# Minibinder variants against a Fusobacterium META domain-containing protein

The target is a META domain-containing protein from Fusobacterium.

Target sequence: MKNLLLLVPMLFLLGACTELQRVPNAQPNVVTIADITSNDYVLTNIYPGQGLTVGFDDQGRIFGFSGLNRFFGKAKISDGTIEIQELATTRMSGPEDALIREVQYLEMLKRMTNISQNGNKLILSNDSGEKMTFEMKK

Starting binder sequence: DPNLKELFLELSVNPYEPGAVEEFLEQMEEAVKKLKEAGVSEDDFKDFMKMLYAVLQDIIEVQEEVKKAAEQQ

Predicted complex (target, then binder):
């Protein structure tokens, strides 16, 4: 069960490493933070099957997995626009192809300026014609 | 909090290598001990634990994908 925003008490963590609960329709492509929080989204149109993710919380944070490192930072979302600020990452080691894919993923993410949602899909795009399509992770 | 960020940045495994989950669990345990010793707020502790669990799940998923790729060759 995943309804989580799981705050597990510390004692639970030590003893139980297991585990951790919208109204339609405004305009179809307008995204607010409330519409997308509580979900992870998996990139599907570029590097499919590599488990690249993005997510947002209700305090303007952006986070996800780059195939090698977890990243986190701040993003401003307003009226279908998104501004992703500098991202910090963990410092995992890994194979060269994962390192290269991480750089390309995070750099493309930071170039995105538009955000929209269509059902279970989250779409980031920019004026250069780049488009990142994510699907909600179940 | 810069101390939490530095602890998080010290967590390092190779998620593509065997044993990464066990290695990360050991690092996670040490990071939790350091957080308790530092006396961070309950909210900061909860945020850090959420991030640790997310990283653990990332590593598990990489391990499963590596296993699937090896089995399909």
């Amino acid at each position: 069960m995943k309804n989580l925003l799981l705050l597990v008490p510390m004692l639970f963590l030590l003893g139980a490493c297991t585990e951790l609960q919208r109204v339609p329709n405004a305009q179809p492509n307008v995204v607010t933070i409330a519409d997308i929080t509580s979900n992870d989204y998996v990139l599907t149109n570029i590097y499919p099957g590599q488990g690249l993710t993005v997510g947002f919380d209700d305090q303007g944070r952006i986070f996800g997995f780059s195939g090698l490192n977890r990243f986190f930072g701040k993003a401003k979302i307003s009226d279908g626009t998104i501004e992703i600020q500098e991202l910090a990452t963990t410092r995992m080691s890994g194979p060269e192809d994962a390192l290269i894919r991480e750089v390309q993923y995070l750099e493309m993410l930071k170039r995105m300026t538009n955000i929209s949602q269509n059902g279970n899909k989250l779409i980031l795009s920019n004026d250069s014609g780049e488009k990142m399509t994510f699907e909600m992770k179940k | 909090d810069p101390n939490l960020k530095e602890l998080f940045l010290e967590l390092s495994v190779n998620p593509y290598e065997p044993g990464a989950v066990e290695e990360f669990l050991e690092q996670m345990e040490e990071a939790v001990k350091k957080l308790k010793e530092a006396g961070v707020s309950e909210d900061d502790f909860k945020d850090f634990m959420k991030m640790l669990y997310a990283v653990l799940q990332d590593i598990i998923e990489v391990q499963e994908e590596v296993k699937k790729a090896a089995e399909q060759q």

All structures and binding effects described here are predicted by computation, and none is measured in the laboratory.

## Round 1: alanine 54 to glycine

With alanine 54 to glycine in place, predicted binding is far weaker than for the starting design, which remains the baseline. Ala54, in the binder's third helix, rests against target Arg70, whereas the glycine variant cannot be placed reliably on the target. Losing the methyl group probably removes that packing and may also destabilize the helix.

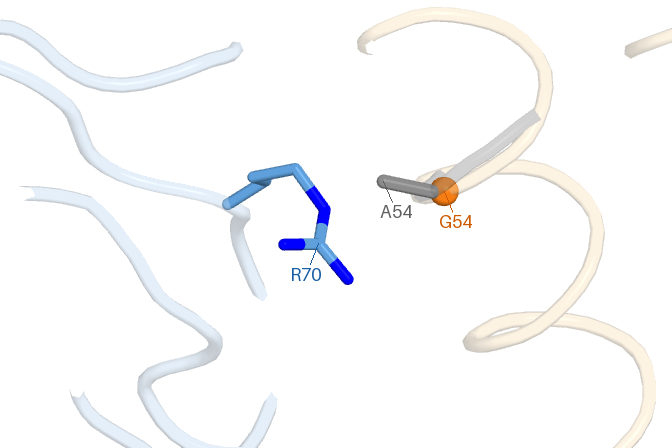
Alanine 54 to glycine beside target Arg70, with the old side chain in gray, the new one in orange and the target in blue. Here and below, any dashes link polar atoms that lie close in one sampled model; the text follows the consensus of the predictions, so the two can differ.

## Round 2: lysine 5 to alanine

Once lysine 5 is changed to alanine, the binder is predicted to bind more tightly. In the first helix, Lys5 only grazes target Ala88, and Ala5 only brushes target Phe72 and Ala88. The pose shifts, however: binder Phe8 reaches target Phe71, and binder Asp44 forms a salt bridge with target Arg61. These gains may outweigh binder Pro15 and Tyr16 leaving target Leu68, and binder Asp47 approaching the like-charged target Asp57. Ala5 enters the baseline.

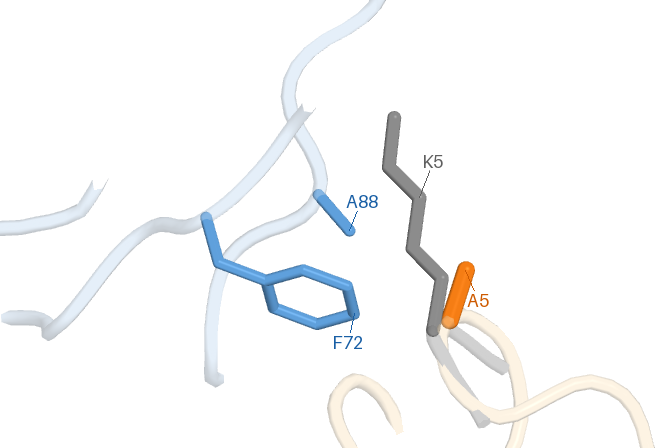
Lysine 5 to alanine near target Phe72 and Ala88, with the old binder superposed on the new pose.

## Round 3: phenylalanine 8 to glutamate

Phenylalanine 8 to glutamate pushes predicted binding sharply downward. From the first helix, Phe8 nestles among target Arg70, Phe71, Phe72, Thr89 and Thr90. The glutamate variant has no dependable pose, plausibly because a carboxylate is costly to bury and cannot replace the ring's packing. Phe8 stays.

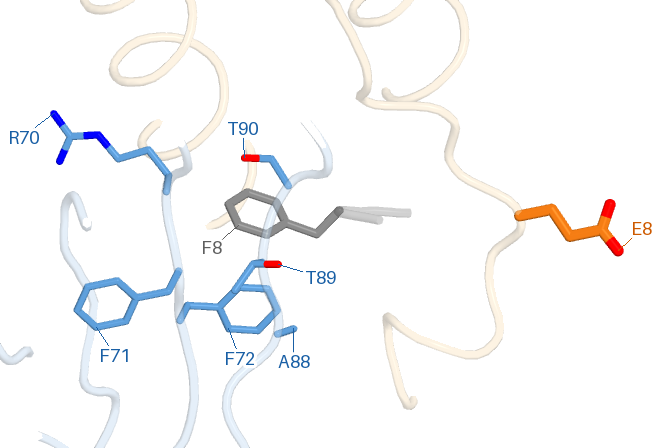
Phenylalanine 8 to glutamate, superposed on the earlier pose, among target Arg70 to Phe72 and Ala88 to Thr90.

## Round 4: lysine 46 to tryptophan

Where lysine 46 is changed to tryptophan, computed affinity falls steeply. Lys46, in the third helix, has no persistent contact with the target, yet the variant's binding mode becomes uncertain. The contacts do not explain the loss, and the edit is dropped.

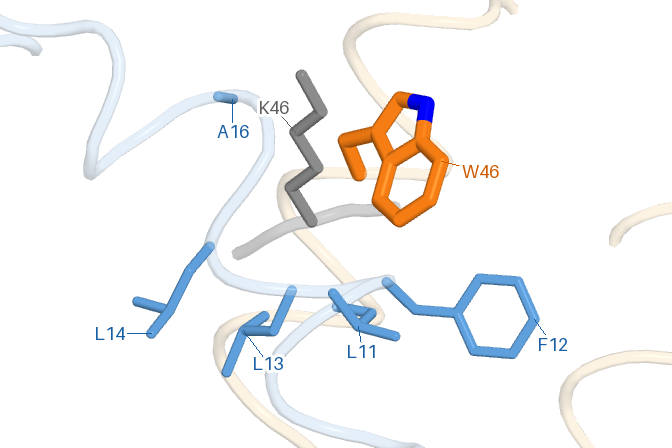
Lysine 46 to tryptophan, shown with target Leu11, Phe12, Leu13, Leu14 and Ala16.

## Round 5: leucine 25 to phenylalanine

Changing leucine 25 to phenylalanine is expected to weaken binding. Neither residue at this second-helix position steadily touches the target, so the larger ring may act through the binder's own packing. The pose moves, separating binder Phe8, Phe24 and Asp44 from target Phe71, Met92 and Arg61, respectively. Binder Pro15 and Tyr16 regain target Leu68, and Tyr16 hydrogen bonds to the backbone of target Gly67, apparently without compensating. Leu25 is retained.

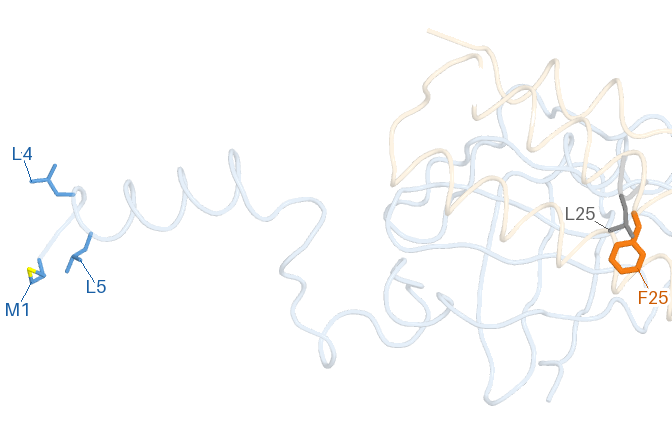
Leucine 25 to phenylalanine, shown with target Met1, Leu4 and Leu5.

## Round 6: phenylalanine 8 to lysine

With phenylalanine 8 to lysine in place, modelled binding is far weaker than for the baseline. The ring that lies against target Phe71, Phe72 and their neighbors is gone, and no reliable pose emerges. Since both charges fare badly, the site seems to need uncharged packing. The baseline keeps Phe8.

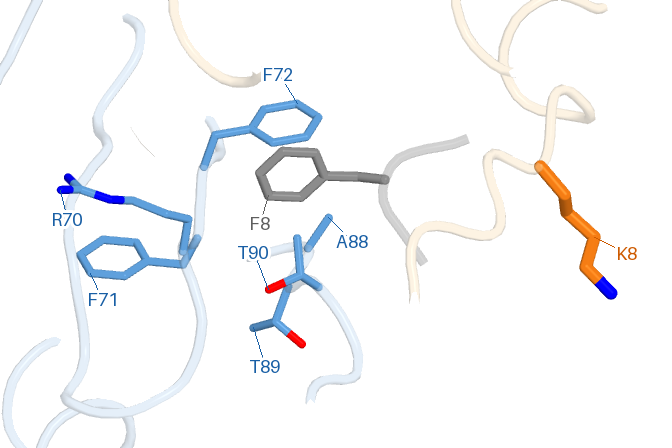
Phenylalanine 8 to lysine, superposed on the earlier pose, among target Arg70 to Phe72 and Ala88 to Thr90.

## Round 7: leucine 11 to phenylalanine

Once leucine 11 is changed to phenylalanine, the binder is predicted to hold the target more loosely. In the loop after the first helix, either residue lies against target Thr90 and makes a backbone-to-backbone hydrogen bond with target Arg91. These unchanged contacts leave the decline unexplained, and Leu11 stays.

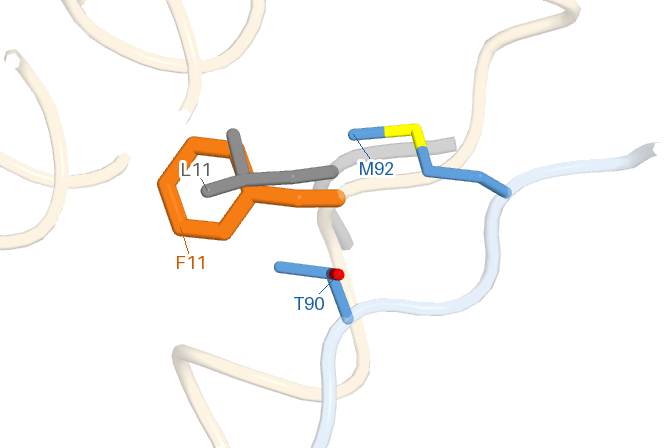
Leucine 11 to phenylalanine, shown with target Thr90 and Met92.

## Round 8: leucine 9 to glutamine

Leucine 9 to glutamine pushes predicted binding upward. Leu9, in the first helix, touches target Arg91; Gln9 keeps that contact and adds target Ala88, while binder Pro15 returns to target Leu68. A neutral, polar side chain may suit the surroundings of an arginine better than a purely hydrophobic one. Gln9 joins Ala5 in the baseline.

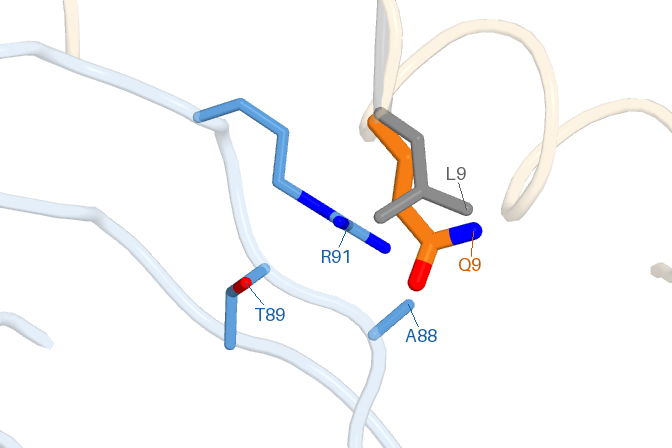
Leucine 9 to glutamine near target Ala88, Thr89 and Arg91, with the old binder superposed on the new pose.

## Round 9: asparagine 14 to aspartate

Where asparagine 14 is changed to aspartate, computed affinity is roughly preserved. Both loop residues lean on target Ser93, which suggests that this contact tolerates a negative charge. Elsewhere, binder Leu4 gains target Phe72 and binder Pro15 loses target Leu68. The edit is not carried forward.

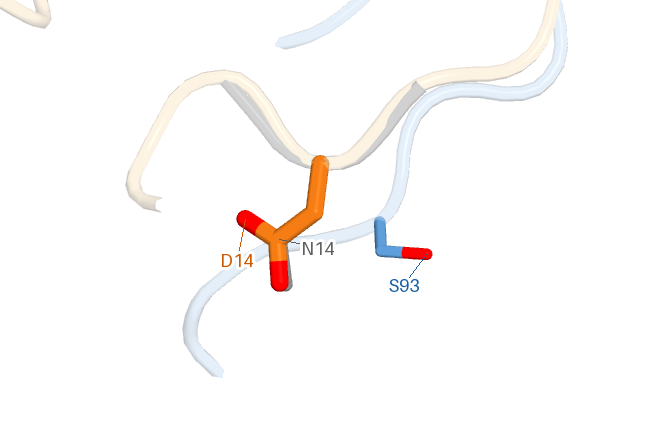
Asparagine 14 to aspartate beside target Ser93, with the old binder superposed on the new pose.

## Round 10: aspartate 58 to tyrosine

Changing aspartate 58 to tyrosine is expected to make binding much weaker. Asp58, in the third helix, contacts target Phe65 and Arg70 and forms a salt bridge with the latter. Tyr58 keeps only Phe65. As the pose shifts, binder Leu4 meets target Phe72 and binder Gln9 leaves target Ala88. The lost charge pair is the likeliest cause, and Asp58 is retained.

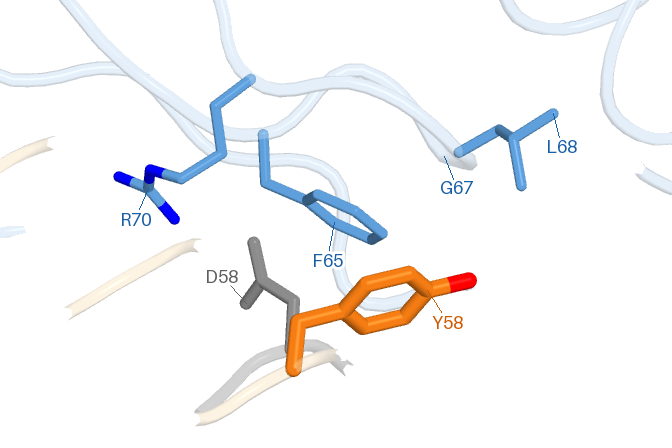
Aspartate 58 to tyrosine, shown with target Phe65, Gly67, Leu68 and Arg70.

## Round 11: glutamine 9 to lysine

With glutamine 9 to lysine in place, predicted binding is weaker than for the baseline. Lys9 still touches target Arg91, but it brings a positive charge close to that arginine and gives up target Ala88. Of the residues tried here, glutamine may do best because it is polar without being repelled. Gln9 stays.

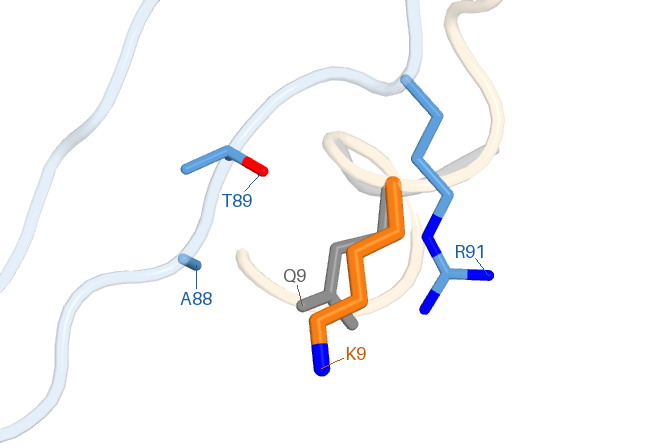
Glutamine 9 to lysine near target Ala88, Thr89 and Arg91, with the old binder superposed on the new pose.

## Round 12: valine 13 to tyrosine

Once valine 13 is changed to tyrosine, the binder is predicted to bind far more loosely. Both loop residues contact target Met92 and pair their backbone with that of target Ser93, but the pose changes. Binder Ser12 loses its hydrogen bond to the backbone of target Arg91, and binder Pro15 leaves target Leu68 and Met92. New hydrogen bonds link binder Gln9 to target Arg91 and binder Asp43 to target Gln59. The bulky ring probably unseats the loop at a cost these cannot offset, and Val13 remains.

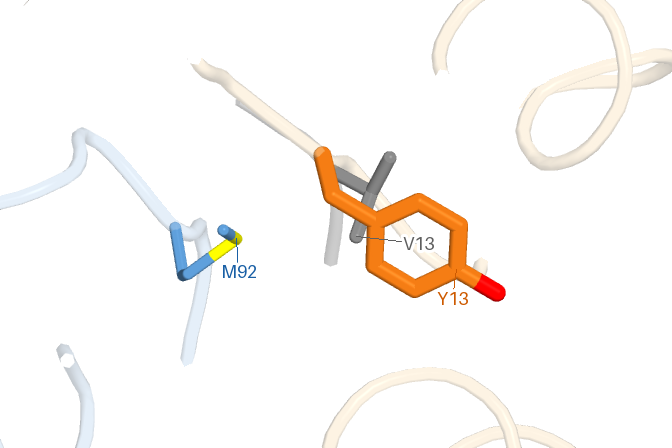
Valine 13 to tyrosine beside target Met92.

## Round 13: glutamate 42 to tyrosine

Glutamate 42 to tyrosine leaves predicted binding essentially where it is. Neither side chain at this third-helix position makes a lasting contact with the target, which fits the neutral result. The baseline is unchanged.

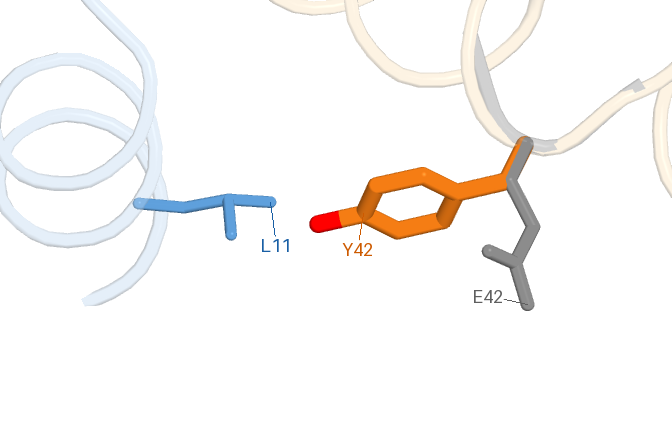
Glutamate 42 to tyrosine, shown with target Leu11 and with the old binder superposed on the new pose.

## Round 14: phenylalanine 8 to threonine

Where phenylalanine 8 is changed to threonine, computed affinity drops. Thr8 keeps target Phe72, Ala88, Thr89 and Thr90 but no longer reaches Arg70 or Phe71. In the altered pose, binder Leu4 gains target Phe72, binder Gln9 and Pro15 lose target Ala88 and Leu68 respectively, and binder Ser12 loses its hydrogen bond to target Arg91. A small neutral residue seems less disruptive than a charged one but underfills the site. Phe8 is kept.

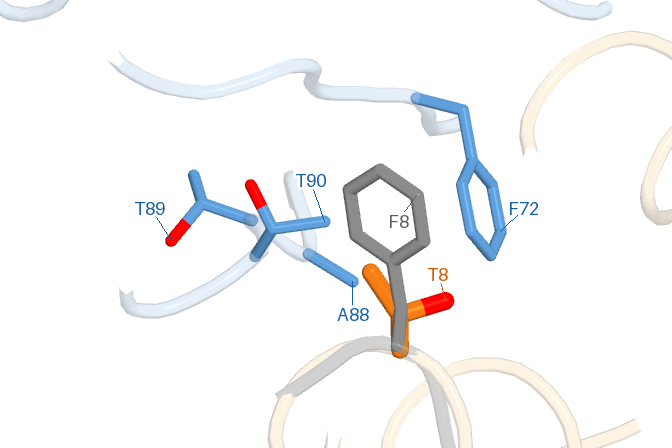
Phenylalanine 8 to threonine among target Phe72, Ala88, Thr89 and Thr90, with the old binder superposed on the new pose.

## Round 15: aspartate 47 to phenylalanine

Changing aspartate 47 to phenylalanine is expected to make binding much tighter. Asp47, in the third helix, forms a salt bridge with target Arg61 but sits near the negative target Asp57. Phe47 instead lies against target Arg61, Phe63 and Phe72. Binder Asp43 now pairs with Arg61 and touches target Gln59, while target Phe72 gains binder Leu4 and loses binder Met51. The benefit plausibly combines aromatic packing with relief of repulsion, as neighboring aspartates satisfy the arginine. Phe47 enters the baseline.

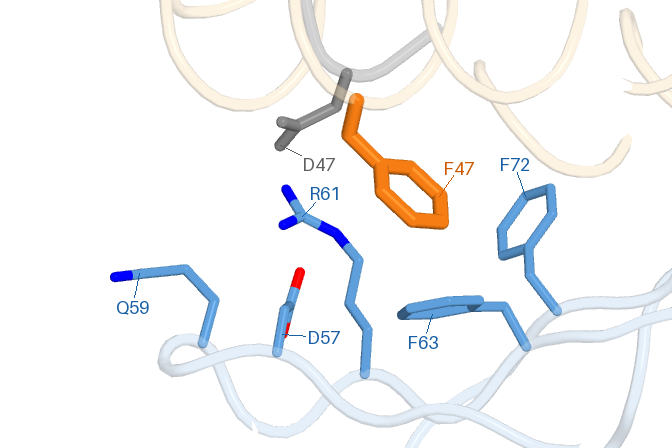
Aspartate 47 to phenylalanine among target Asp57, Gln59, Arg61, Phe63 and Phe72.

## Round 16: leucine 11 to phenylalanine

With leucine 11 to phenylalanine in place, now alongside Gln9 and Phe47, predicted binding is about the same as for the baseline. The packing against target Thr90 and the backbone bond to target Arg91 again persist. The contrast with round 7 suggests that the effect depends on the rest of the binder, though the contacts do not show how. Leu11 is retained.

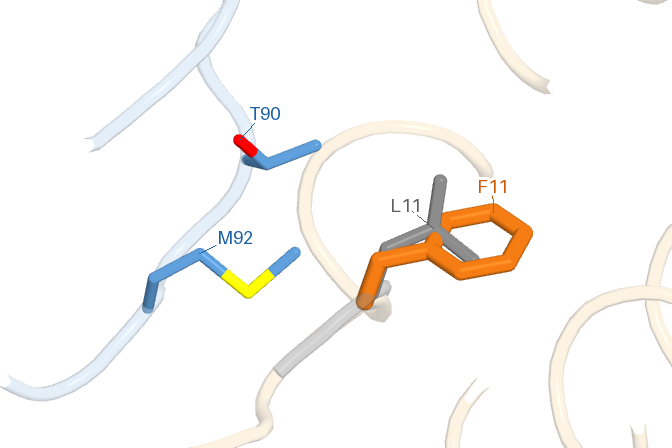
Leucine 11 to phenylalanine, shown with target Thr90 and Met92.

## Round 17: tyrosine 16 to methionine

Once tyrosine 16 is changed to methionine, the binder is predicted to bind much as before. The loop residue Tyr16 rests on target Gly94 and Pro95, whereas Met16 only skims Pro95, and binder Pro15 loses target Leu68. These contacts appear to contribute little. The edit is not adopted.

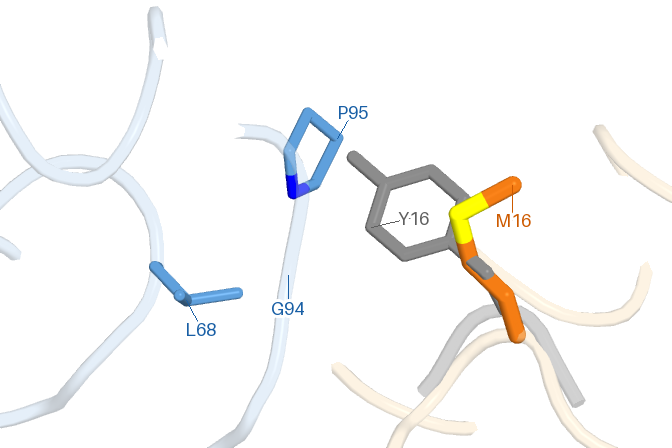
Tyrosine 16 to methionine, shown with target Leu68, Gly94 and Pro95.

## The design with Ala5, Gln9 and Phe47

The best design overall combines lysine 5 to alanine, leucine 9 to glutamine and aspartate 47 to phenylalanine. It is predicted to bind far better than the starting design, and its interface is modelled with confidence.

Final binder sequence: DPNLAELFQELSVNPYEPGAVEEFLEQMEEAVKKLKEAGVSEDDFKFFMKMLYAVLQDIIEVQEEVKKAAEQQ

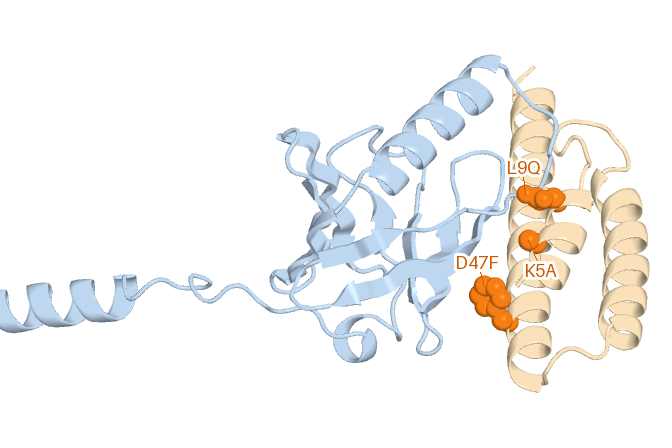
The whole final complex, with the target in pale blue, the binder in pale orange and side chains that differ from the start as orange spheres.

## What this target wants from a binder

The predictions favor aromatic side chains at binder positions 8 and 47. Phe8 fills the site between target Arg70 to Phe72 and Ala88 to Thr90, and Phe47 covers target Arg61, Phe63 and Phe72. Acidic residues complement the nearby arginines, with binder Asp58 pairing with target Arg70 and binder Asp43 and Asp44 with target Arg61. The binder loop at positions 11 to 13 hydrogen bonds to the backbone of target Arg91 and Ser93, and compact Val13 sits against target Met92. Alanine is favored at binder positions 5 and 54, and neutral, polar glutamine at 9.

The predictions disfavor a charged or small residue at binder position 8, a positive charge at 9, a bulky ring at 13, glycine at 54 and tyrosine in place of the acid at 58. They also suggest keeping negative charge away from target Asp57. Large aromatics can be costly even where the original residue has no steady target contact, as at binder positions 25 and 46, whereas positions 14, 16 and 42 tolerate the edits tried.